# Swapping side chains on a minibinder for a peroxiredoxin

The target was a thioredoxin-dependent peroxiredoxin from Bacteroidota: MKKMEVGSKVPTFELNDQNGQQFKLETVLGKKNLVIYFYPKDDSPGCTKEACSFRDQFEVFADADAMIIGISAQSVESHLEFAKKHRLNYTLLSDTGNKVRNLFGVPSSLFGLIPGRVTYVVNKEGKIAYLFNSQIQAQKHVDEALRIIQELR

The starting point was this 71-residue minibinder: MNFIKEFVKAVIIIKDYDSDLTIKESAEKVKEAFKEQYEENKEKVDKAVELVEKEFDYDNVEEIIDKVFDQ

Co-folded model of the target and the binder:
Amino acid sequence: MKKMEVGSKVPTFELNDQNGQQFKLETVLGKKNLVIYFYPKDDSPGCTKEACSFRDQFEVFADADAMIIGISAQSVESHLEFAKKHRLNYTLLSDTGNKVRNLFGVPSSLFGLIPGRVTYVVNKEGKIAYLFNSQIQAQKHVDEALRIIQELR
Amino acid sequence: MNFIKEFVKAVIIIKDYDSDLTIKESAEKVKEAFKEQYEENKEKVDKAVELVEKEFDYDNVEEIIDKVFDQ
């Protein structure tokens, strides 16, 4: 069980997105900058704030050649409803067995009671350039990712 | 190390994850996990939980945590 840290090579994976389409990380890994954020669950107030803030900054990330990817354990259907309700314009991946969360060694919160909230910024070498772990500071996940992505070219 | 601050952080984390719970219900779950430390700090923790329940808004989480810490 390996914990991701700055400099770690990001493992590839495949999950279904909110539209039921298979997403293969290998198609973008090492080719684009990535912001991969793991969040506890759809429609919680903190997760909604985080997701909407990424949505509000979508064009800034796109201008930096960065793809935003949200990952949680809820179903494809739940992600689609979450995305429709809040007009989320980026990829949400359904990790129903927490397989990808475990692959990244994402730290949990409250001694394993709550899935952790962690954002990884991945550079065009496919390596972690930055990570931010905070269960409470929903907005800061976006602010820090944006700061780092603008430093990457 | 401020146990009261960490207790309140845990309450807020649980409340956010399971928003159907009240602040007091979320606090009960934290009490179960930290029973001895809670009993040692009962008066201060109970006051802090009352403050959180009265003033809690998902938009002011850091402000509330700072208020508890500054006590």

Let's look at the site. On one side, the target presented Pro40, Lys41 and Ser44, leading into a helix with Pro45, Gly46 and Lys49, and Arg117 stood nearby. Beside these, target loops offered the greasy side chains of Leu110, Phe111, Leu113, Ile114 and Ile136. The binder met this surface mainly with its first and fourth helices and its loops.

Every structure and outcome here was computed, and none was measured. Each candidate was made from the best design so far, the parent, and compared with it.

## 1. Lys9Glu + Asp16Ile + Asp18Glu

Binder Lys9 rested on target Ile136, and Asp18 grazed target Lys41. Asp16 had a hydrogen bond to the target's Gly46 backbone and a salt bridge to its Arg117.

The candidate was inferior by the score. Glu9 and Glu18 kept the old contacts, but Ile16 only brushed the site. A hydrocarbon side chain can make neither of aspartate's bonds, which probably explained the drop.

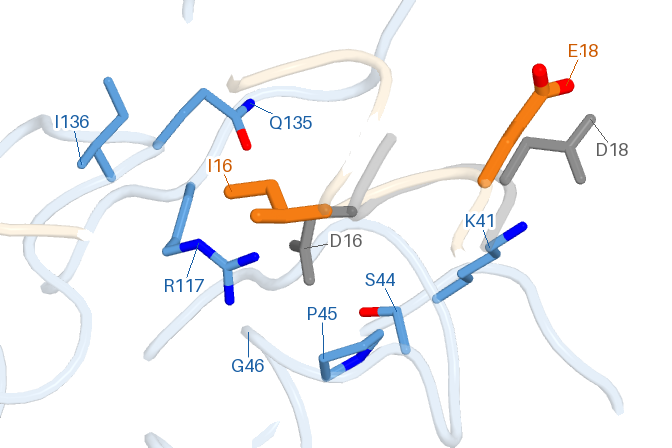
Asp16Ile and Asp18Glu near target Lys41, Gly46 and Arg117, with old side chains gray, new ones orange and target residues blue. Throughout, dashed lines are the polar contacts of just the one model drawn; the text goes by what most predictions agree on, which may be fewer bonds.

## 2. Val30Ala + Tyr58Pro + Asp59Gly

In the binder, Val30 had no steady target contact, Tyr58 lay against target Pro45, and Asp59 paired with target Lys49.

This one was superior by the score and became the parent. Pro58 still met Pro45, and binder Glu62 took over the salt bridge. Binder Ile14 and Ala33 gained contacts with target Leu113 and Phe111, respectively. Rigid proline beside flexible glycine may have reshaped the loop helpfully, though no swap was tested alone.

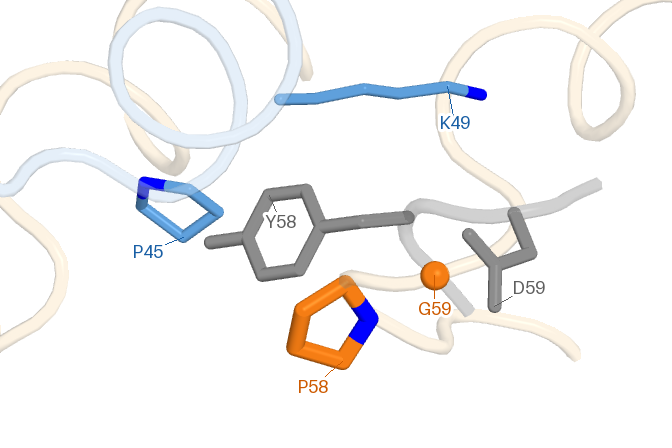
Tyr58Pro and Asp59Gly with target Pro45 and Lys49.

## 3. Asp16Thr + Tyr17Lys + Glu62Ala

Binder Tyr17 nestled among target Pro40, Lys41, Ile114 and Pro115. Asp16 and Glu62 held the salt bridges to target Arg117 and Lys49.

By the score, the result was far inferior, and no reliable binding arrangement emerged. Losing two acids and a broad ring at once probably removed too much support.

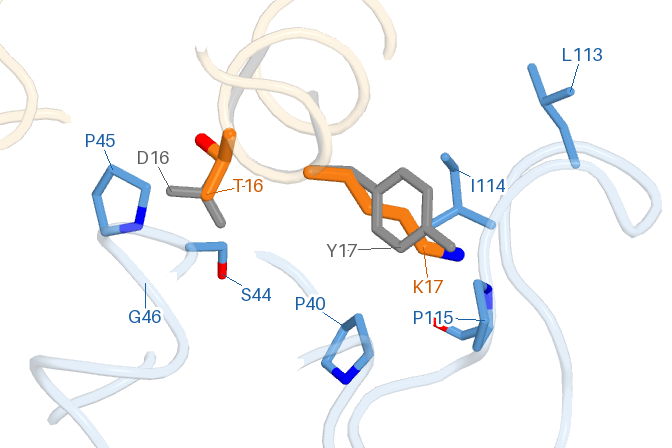
Tyr17Lys and Asp16Thr, laid onto the parent's pose, near target Pro40, Gly46 and Ile114.

## 4. Ile14Val + Asp16Tyr + Tyr17Ile

Binder Ile14 touched target Leu110 and Leu113, while Asp16 and Tyr17 faced target Arg117 and Pro40.

The score placed this candidate far below the parent, and its position on the target was uncertain. A neutral ring at 16 could not form the salt bridge, and isoleucine, although greasy, presumably lacked tyrosine's reach.

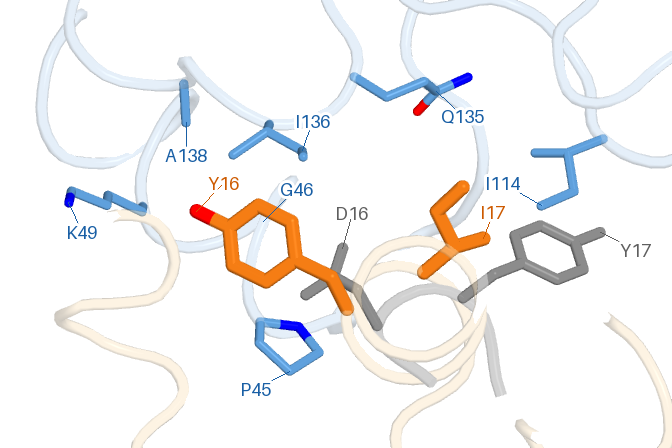
Asp16Tyr and Tyr17Ile near target Pro45, Gly46 and Ile114.

## 5. Lys9Ser + Tyr17Asp + Asp18Tyr

Binder Lys9 leaned on target Ile136, Tyr17 occupied its niche by target Pro40, and Asp18 skimmed target Lys41.

The candidate proved far inferior by the score, with no trustworthy placement. Asp16 was still present, so it was not sufficient. A short acid likely suited the largely nonpolar niche poorly, and a tyrosine one position along did not compensate.

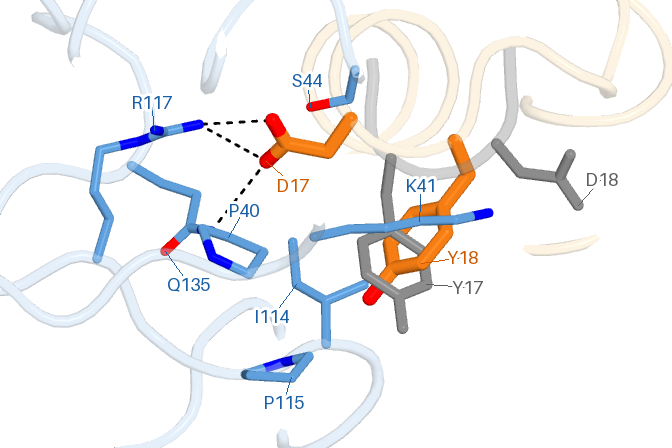
Tyr17Asp and Asp18Tyr near target Pro40, Lys41 and Pro115.

## 6. Pro58Ala + Val61Leu + Glu62Asp

Binder Pro58 touched target Pro45, and Val61 grazed target Ile136. Glu62 reached the target's Lys49, Ile136, Gln137 and the backbone of Ala138 and Gln139.

The score was essentially unchanged, and the parent stayed. Ala58 kept its contact and Leu61 stayed marginal, while the shorter Asp62 lost its bonds. New hydrogen bonds from binder Gly59 and Asn60 to Lys49 may have offset that loss.

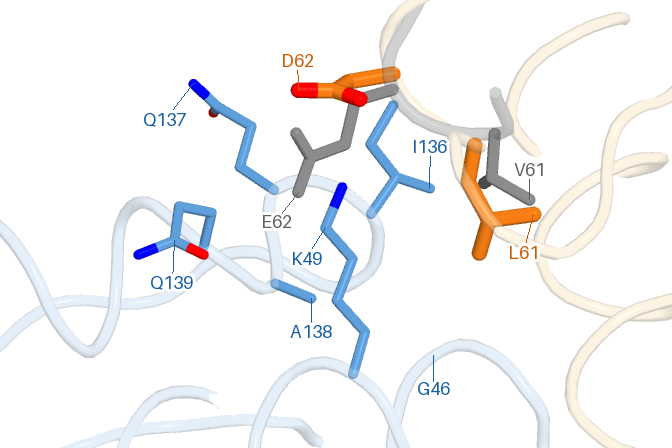
Glu62Asp and Val61Leu near target Lys49, Ile136 and Gln137.

## 7. Ala33Leu + Pro58Trp + Val61Met

Binder Ala33 sat against target Phe111 and Pro58 against target Pro45, while Val61 hardly reached target Ile136.

The trio came out superior by the score and was carried forward. Leu33 met target Leu110 and Leu113, Trp58 kept Pro45, and both Met61 and binder Ile12 settled against Ile136. Longer nonpolar side chains plausibly covered the greasy loops better.

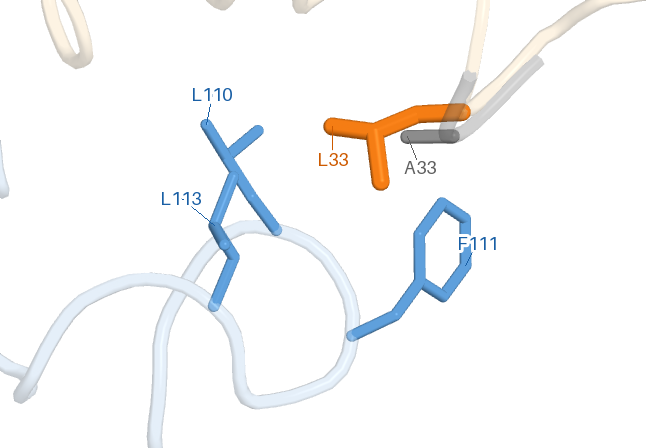
Ala33Leu with target Leu110, Phe111 and Leu113.

## 8. Ala10Lys + Asp18Met + Phe34His

Binder Ala10 contacted target Leu110, Asp18 brushed target Lys41, and Phe34 lay on target Phe111.

This combination was far inferior by the score. Lys10 and His34 kept their partners, Met18 had none, and binder Ile12 lost Ile136. Extra bulk at 10 or extra polarity at 34 may have spoiled the hydrophobic fit.

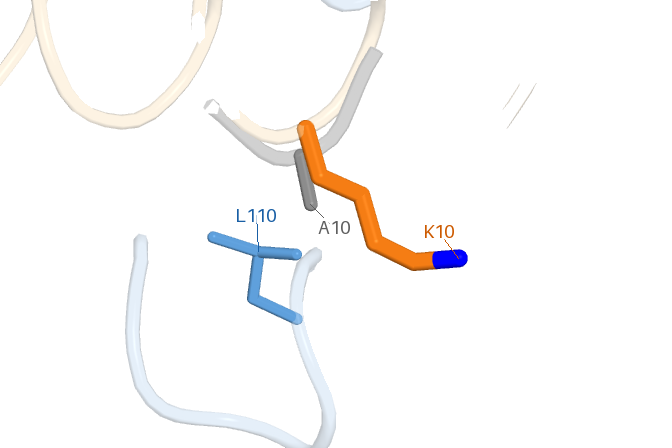
Ala10Lys beside target Leu110.

## 9. Tyr17Glu + Phe34Tyr + Ile65Met

Binder Tyr17 spanned target Pro40, Lys41, Ile114 and Pro115. Phe34 met target Phe111, and Ile65 just reached target Ile136.

The outcome was far inferior by the score. Tyr34 stayed on Phe111 and Met65 packed against Ile136. Glu17 kept the backbone hydrogen bond to Lys41 but packed only against Ile114, so the missing ring was the likeliest cost.

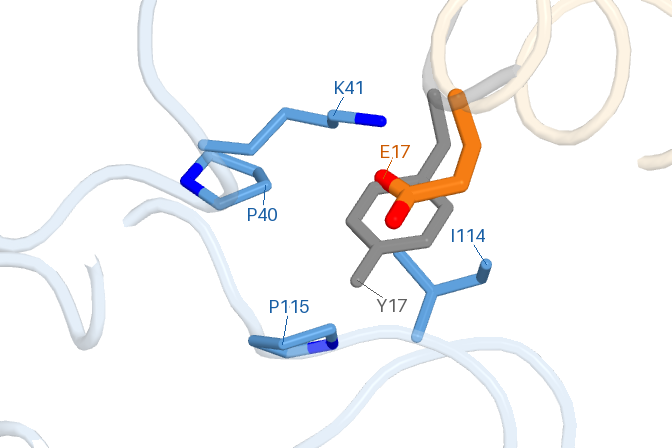
Tyr17Glu with target Pro40, Lys41, Ile114 and Pro115.

## 10. Ile14Ala + Phe34Asp + Glu62Asp

Binder Ile14 and Phe34 covered target Leu110 and Phe111. Glu62 bonded to target Lys49 and the loop around Gln137.

Judged by the score, the candidate was far inferior. Ala14 made only glancing contact, Asp34 made none that lasted, and Asp62 kept just the salt bridge. Since candidate 6 had tolerated Asp62, the stripped hydrophobic cover was the stronger suspect.

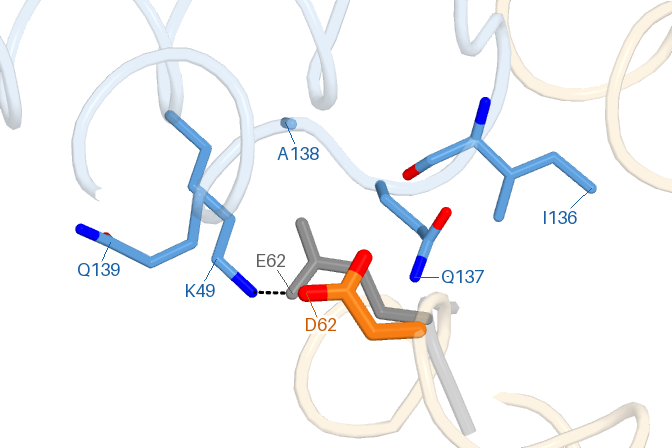
Glu62Asp near target Lys49, Gln137 and Ala138.

## 11. Asp16Ser + Tyr17Asp + Glu62His

Binder Asp16 and Glu62 paired with target Arg117 and Lys49, and Tyr17 lay by target Pro40.

Far inferior by the score, this candidate could not be placed with confidence. Serine and histidine can make hydrogen bonds but offer no negative charge, which, with the ring gone too, probably left little to fix the binder in place.

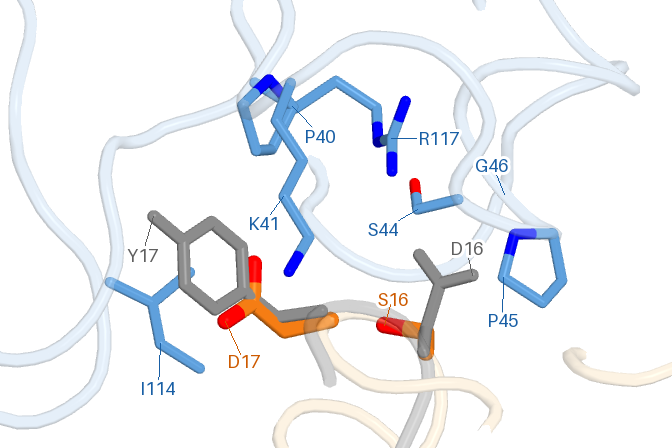
Tyr17Asp and Asp16Ser near target Pro40, Gly46 and Arg117.

## 12. Ile13Tyr + Asp16Asn + Glu62Trp

Binder Ile13 sat among target Leu110, Ile114, Gln135 and Ile136, while Asp16 and Glu62 supplied the salt bridges.

The score showed a far inferior design. Tyr13 traded Ile114 for target Ser109, and Trp62 replaced polar bonds with packing. Asn16 kept the Gly46 hydrogen bond but lost Arg117, suggesting that charge mattered as well as shape, although the two new rings could share the blame.

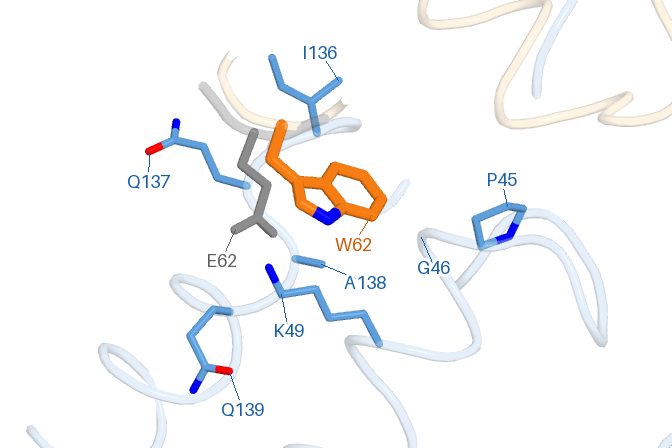
Glu62Trp near target Gly46, Lys49 and Ile136.

## 13. Asp57Glu + Trp58Pro + Asn60Gly

Of these binder loop residues, only Trp58 had a steady partner, target Pro45.

By the score this candidate was superior, and it became the parent. Pro58 kept that contact, while Glu57 and Gly60 stayed clear of the target. Binder Asp16 added contacts with target Ser44 and Pro45, and Glu63 replaced Glu62 opposite target Lys49. The benefit was probably indirect, through loop shape.

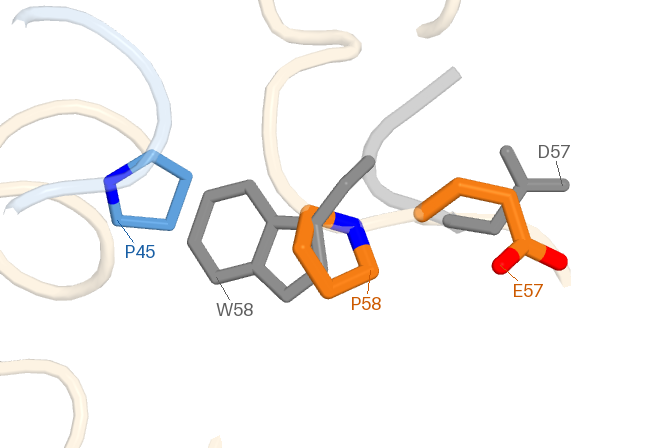
Trp58Pro and Asp57Glu with target Pro45.

## 14. Ala10Val + Leu33Trp + Glu62Asp

Binder Ala10 and Leu33 shared target Leu110, and Glu62 hydrogen-bonded to target Gln137.

These swaps left the design far inferior by the score. Val10 kept Leu110, Trp33 shifted to target Phe111 and Leu113, and Asp62 paired with target Lys49. Binder Ile13 and Ile14 lost target Ile114 and Leu113, respectively, so added bulk may have nudged the first helix away.

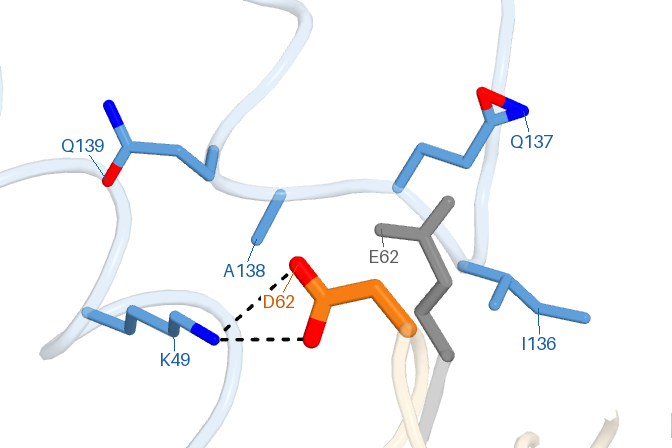
Glu62Asp near target Lys49 and Gln137.

## 15. Asp20Lys + Lys29Ile + Lys44Glu

None of these binder residues made steady contact with the target.

The candidate was about level by the score, so the parent remained. Only Ile29 reached the target, grazing Leu113. The charge changes presumably lay too far from the interface to matter.

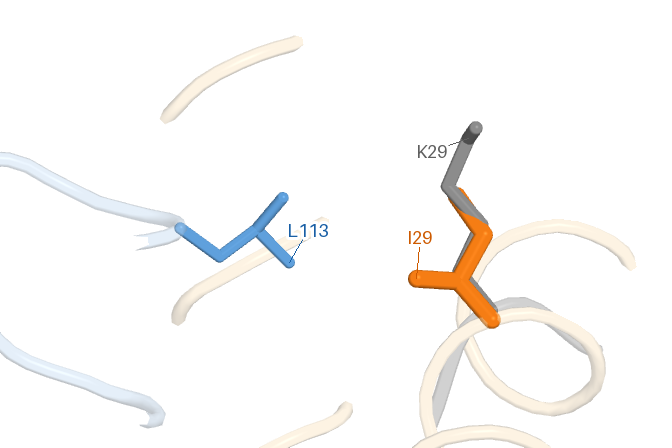
Lys29Ile beside target Leu113.

## 16. Ile13Leu + Tyr17Lys + Pro58Thr

Binder Ile13 and Tyr17 both touched target Ile114, among other neighbors, and Pro58 met target Pro45.

The design was far inferior by the score and had no dependable pose. A flexible, charged lysine was probably a poor substitute for the flat ring, though the other swaps could have contributed.

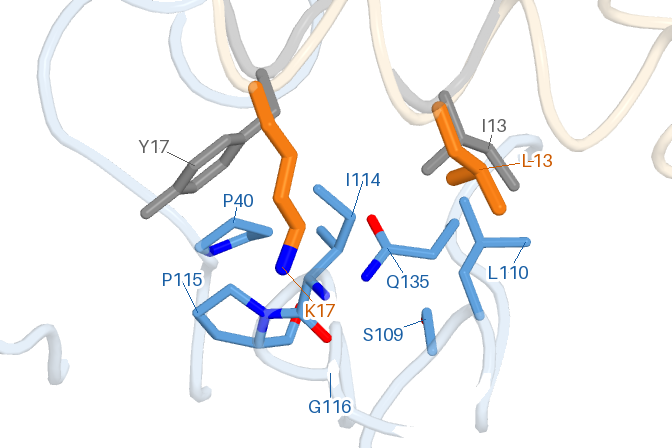
Tyr17Lys and Ile13Leu, laid onto the parent's pose, near target Pro40, Leu110 and Ile114.

## 17. Asp16Gln + Ser19Asn + Glu62Arg

Binder Asp16 engaged target Ser44, Pro45, Gly46 and Arg117. Ser19 skimmed target Pro45, and Glu62 bonded to target Gln137.

The score rated it far inferior, and the model found no convincing arrangement. Glutamine removed the charge facing Arg117, and Arg62 may have been repelled by target Lys49.

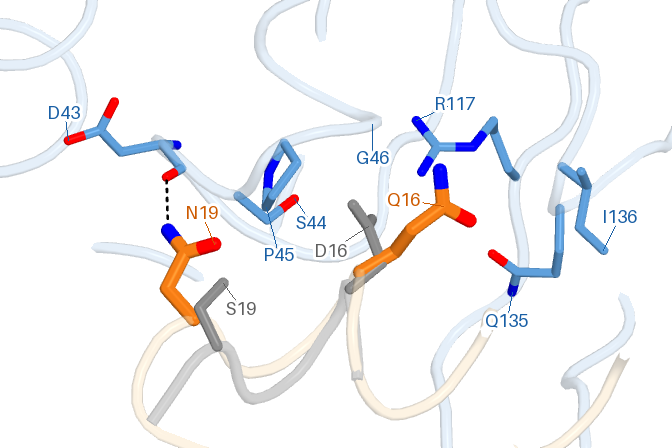
Asp16Gln and Ser19Asn near target Ser44, Pro45 and Arg117.

## 18. Asp16Glu + Leu33Ile + Pro58Ala

Binder Asp16 sat between target Ser44, Gly46 and Arg117. Leu33 touched target Leu110, and Pro58 touched target Pro45.

This too was far inferior by the score. Glu16 kept all of aspartate's bonds, but Ile33 left Leu110, Ala58 lost Pro45, and binder Lys9 and Met61 lost target Ile136. The longer acid may have displaced the binder, though the contacts did not settle the cause.

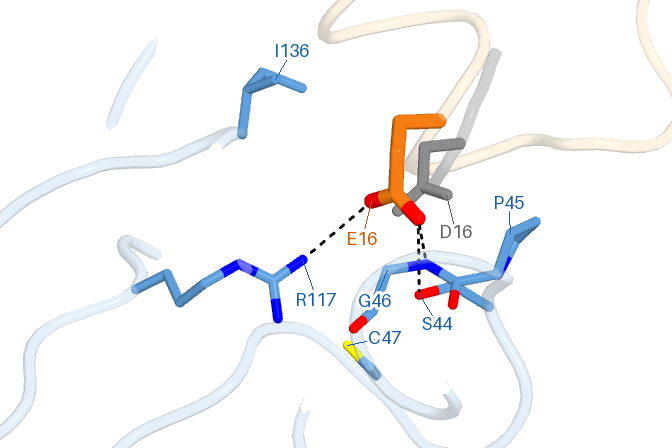
Asp16Glu with target Ser44, Gly46 and Arg117.

## What this target wanted

The best design was candidate 13: MNFIKEFVKAVIIIKDYDSDLTIKESAEKAKELFKEQYEENKEKVDKAVELVEKEFEPGGMEEIIDKVFDQ

It carried Val30Ala + Ala33Leu + Asp57Glu + Tyr58Pro + Asp59Gly + Asn60Gly + Val61Met. It was far superior to the start by the score, with a confidently predicted interface.

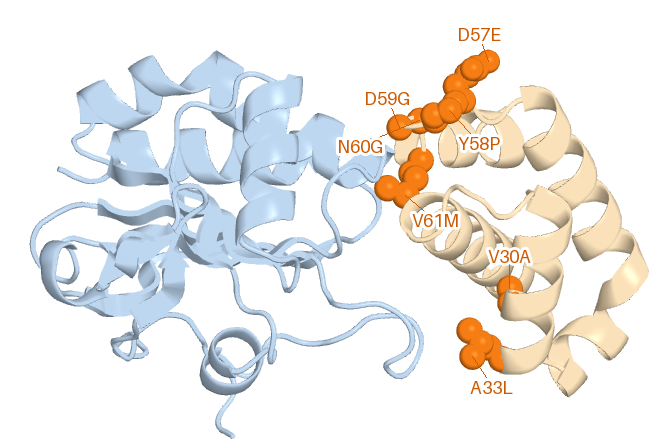
The final complex, with the target pale blue, the binder pale orange and side chains that differ from the start as orange spheres.

Because swaps always came in threes, these lessons were inferences. Above all, the predictions favored two residues on the binder's first helix: a short acid, Asp16, facing target Ser44, Gly46 and Arg117, and an aromatic ring, Tyr17, among target Pro40, Lys41, Ile114 and Pro115. Every candidate that replaced either was inferior.

Around these, the predictions favored fitted hydrophobic cover. Small Ala10, with Ile13, Ile14 and Leu33, gathered on target Leu110, Phe34 met target Phe111, and Ile12 and Met61 met target Ile136. The binder loop at 57 to 60 was more forgiving and did best with proline and glycines, followed by Glu62 and Glu63 for target Gln137 and Lys49.

The changes to avoid, by these predictions, were neutralizing or lengthening binder Asp16, removing the ring at 17, enlarging 10 or 13, shrinking 14, and making 34 more polar.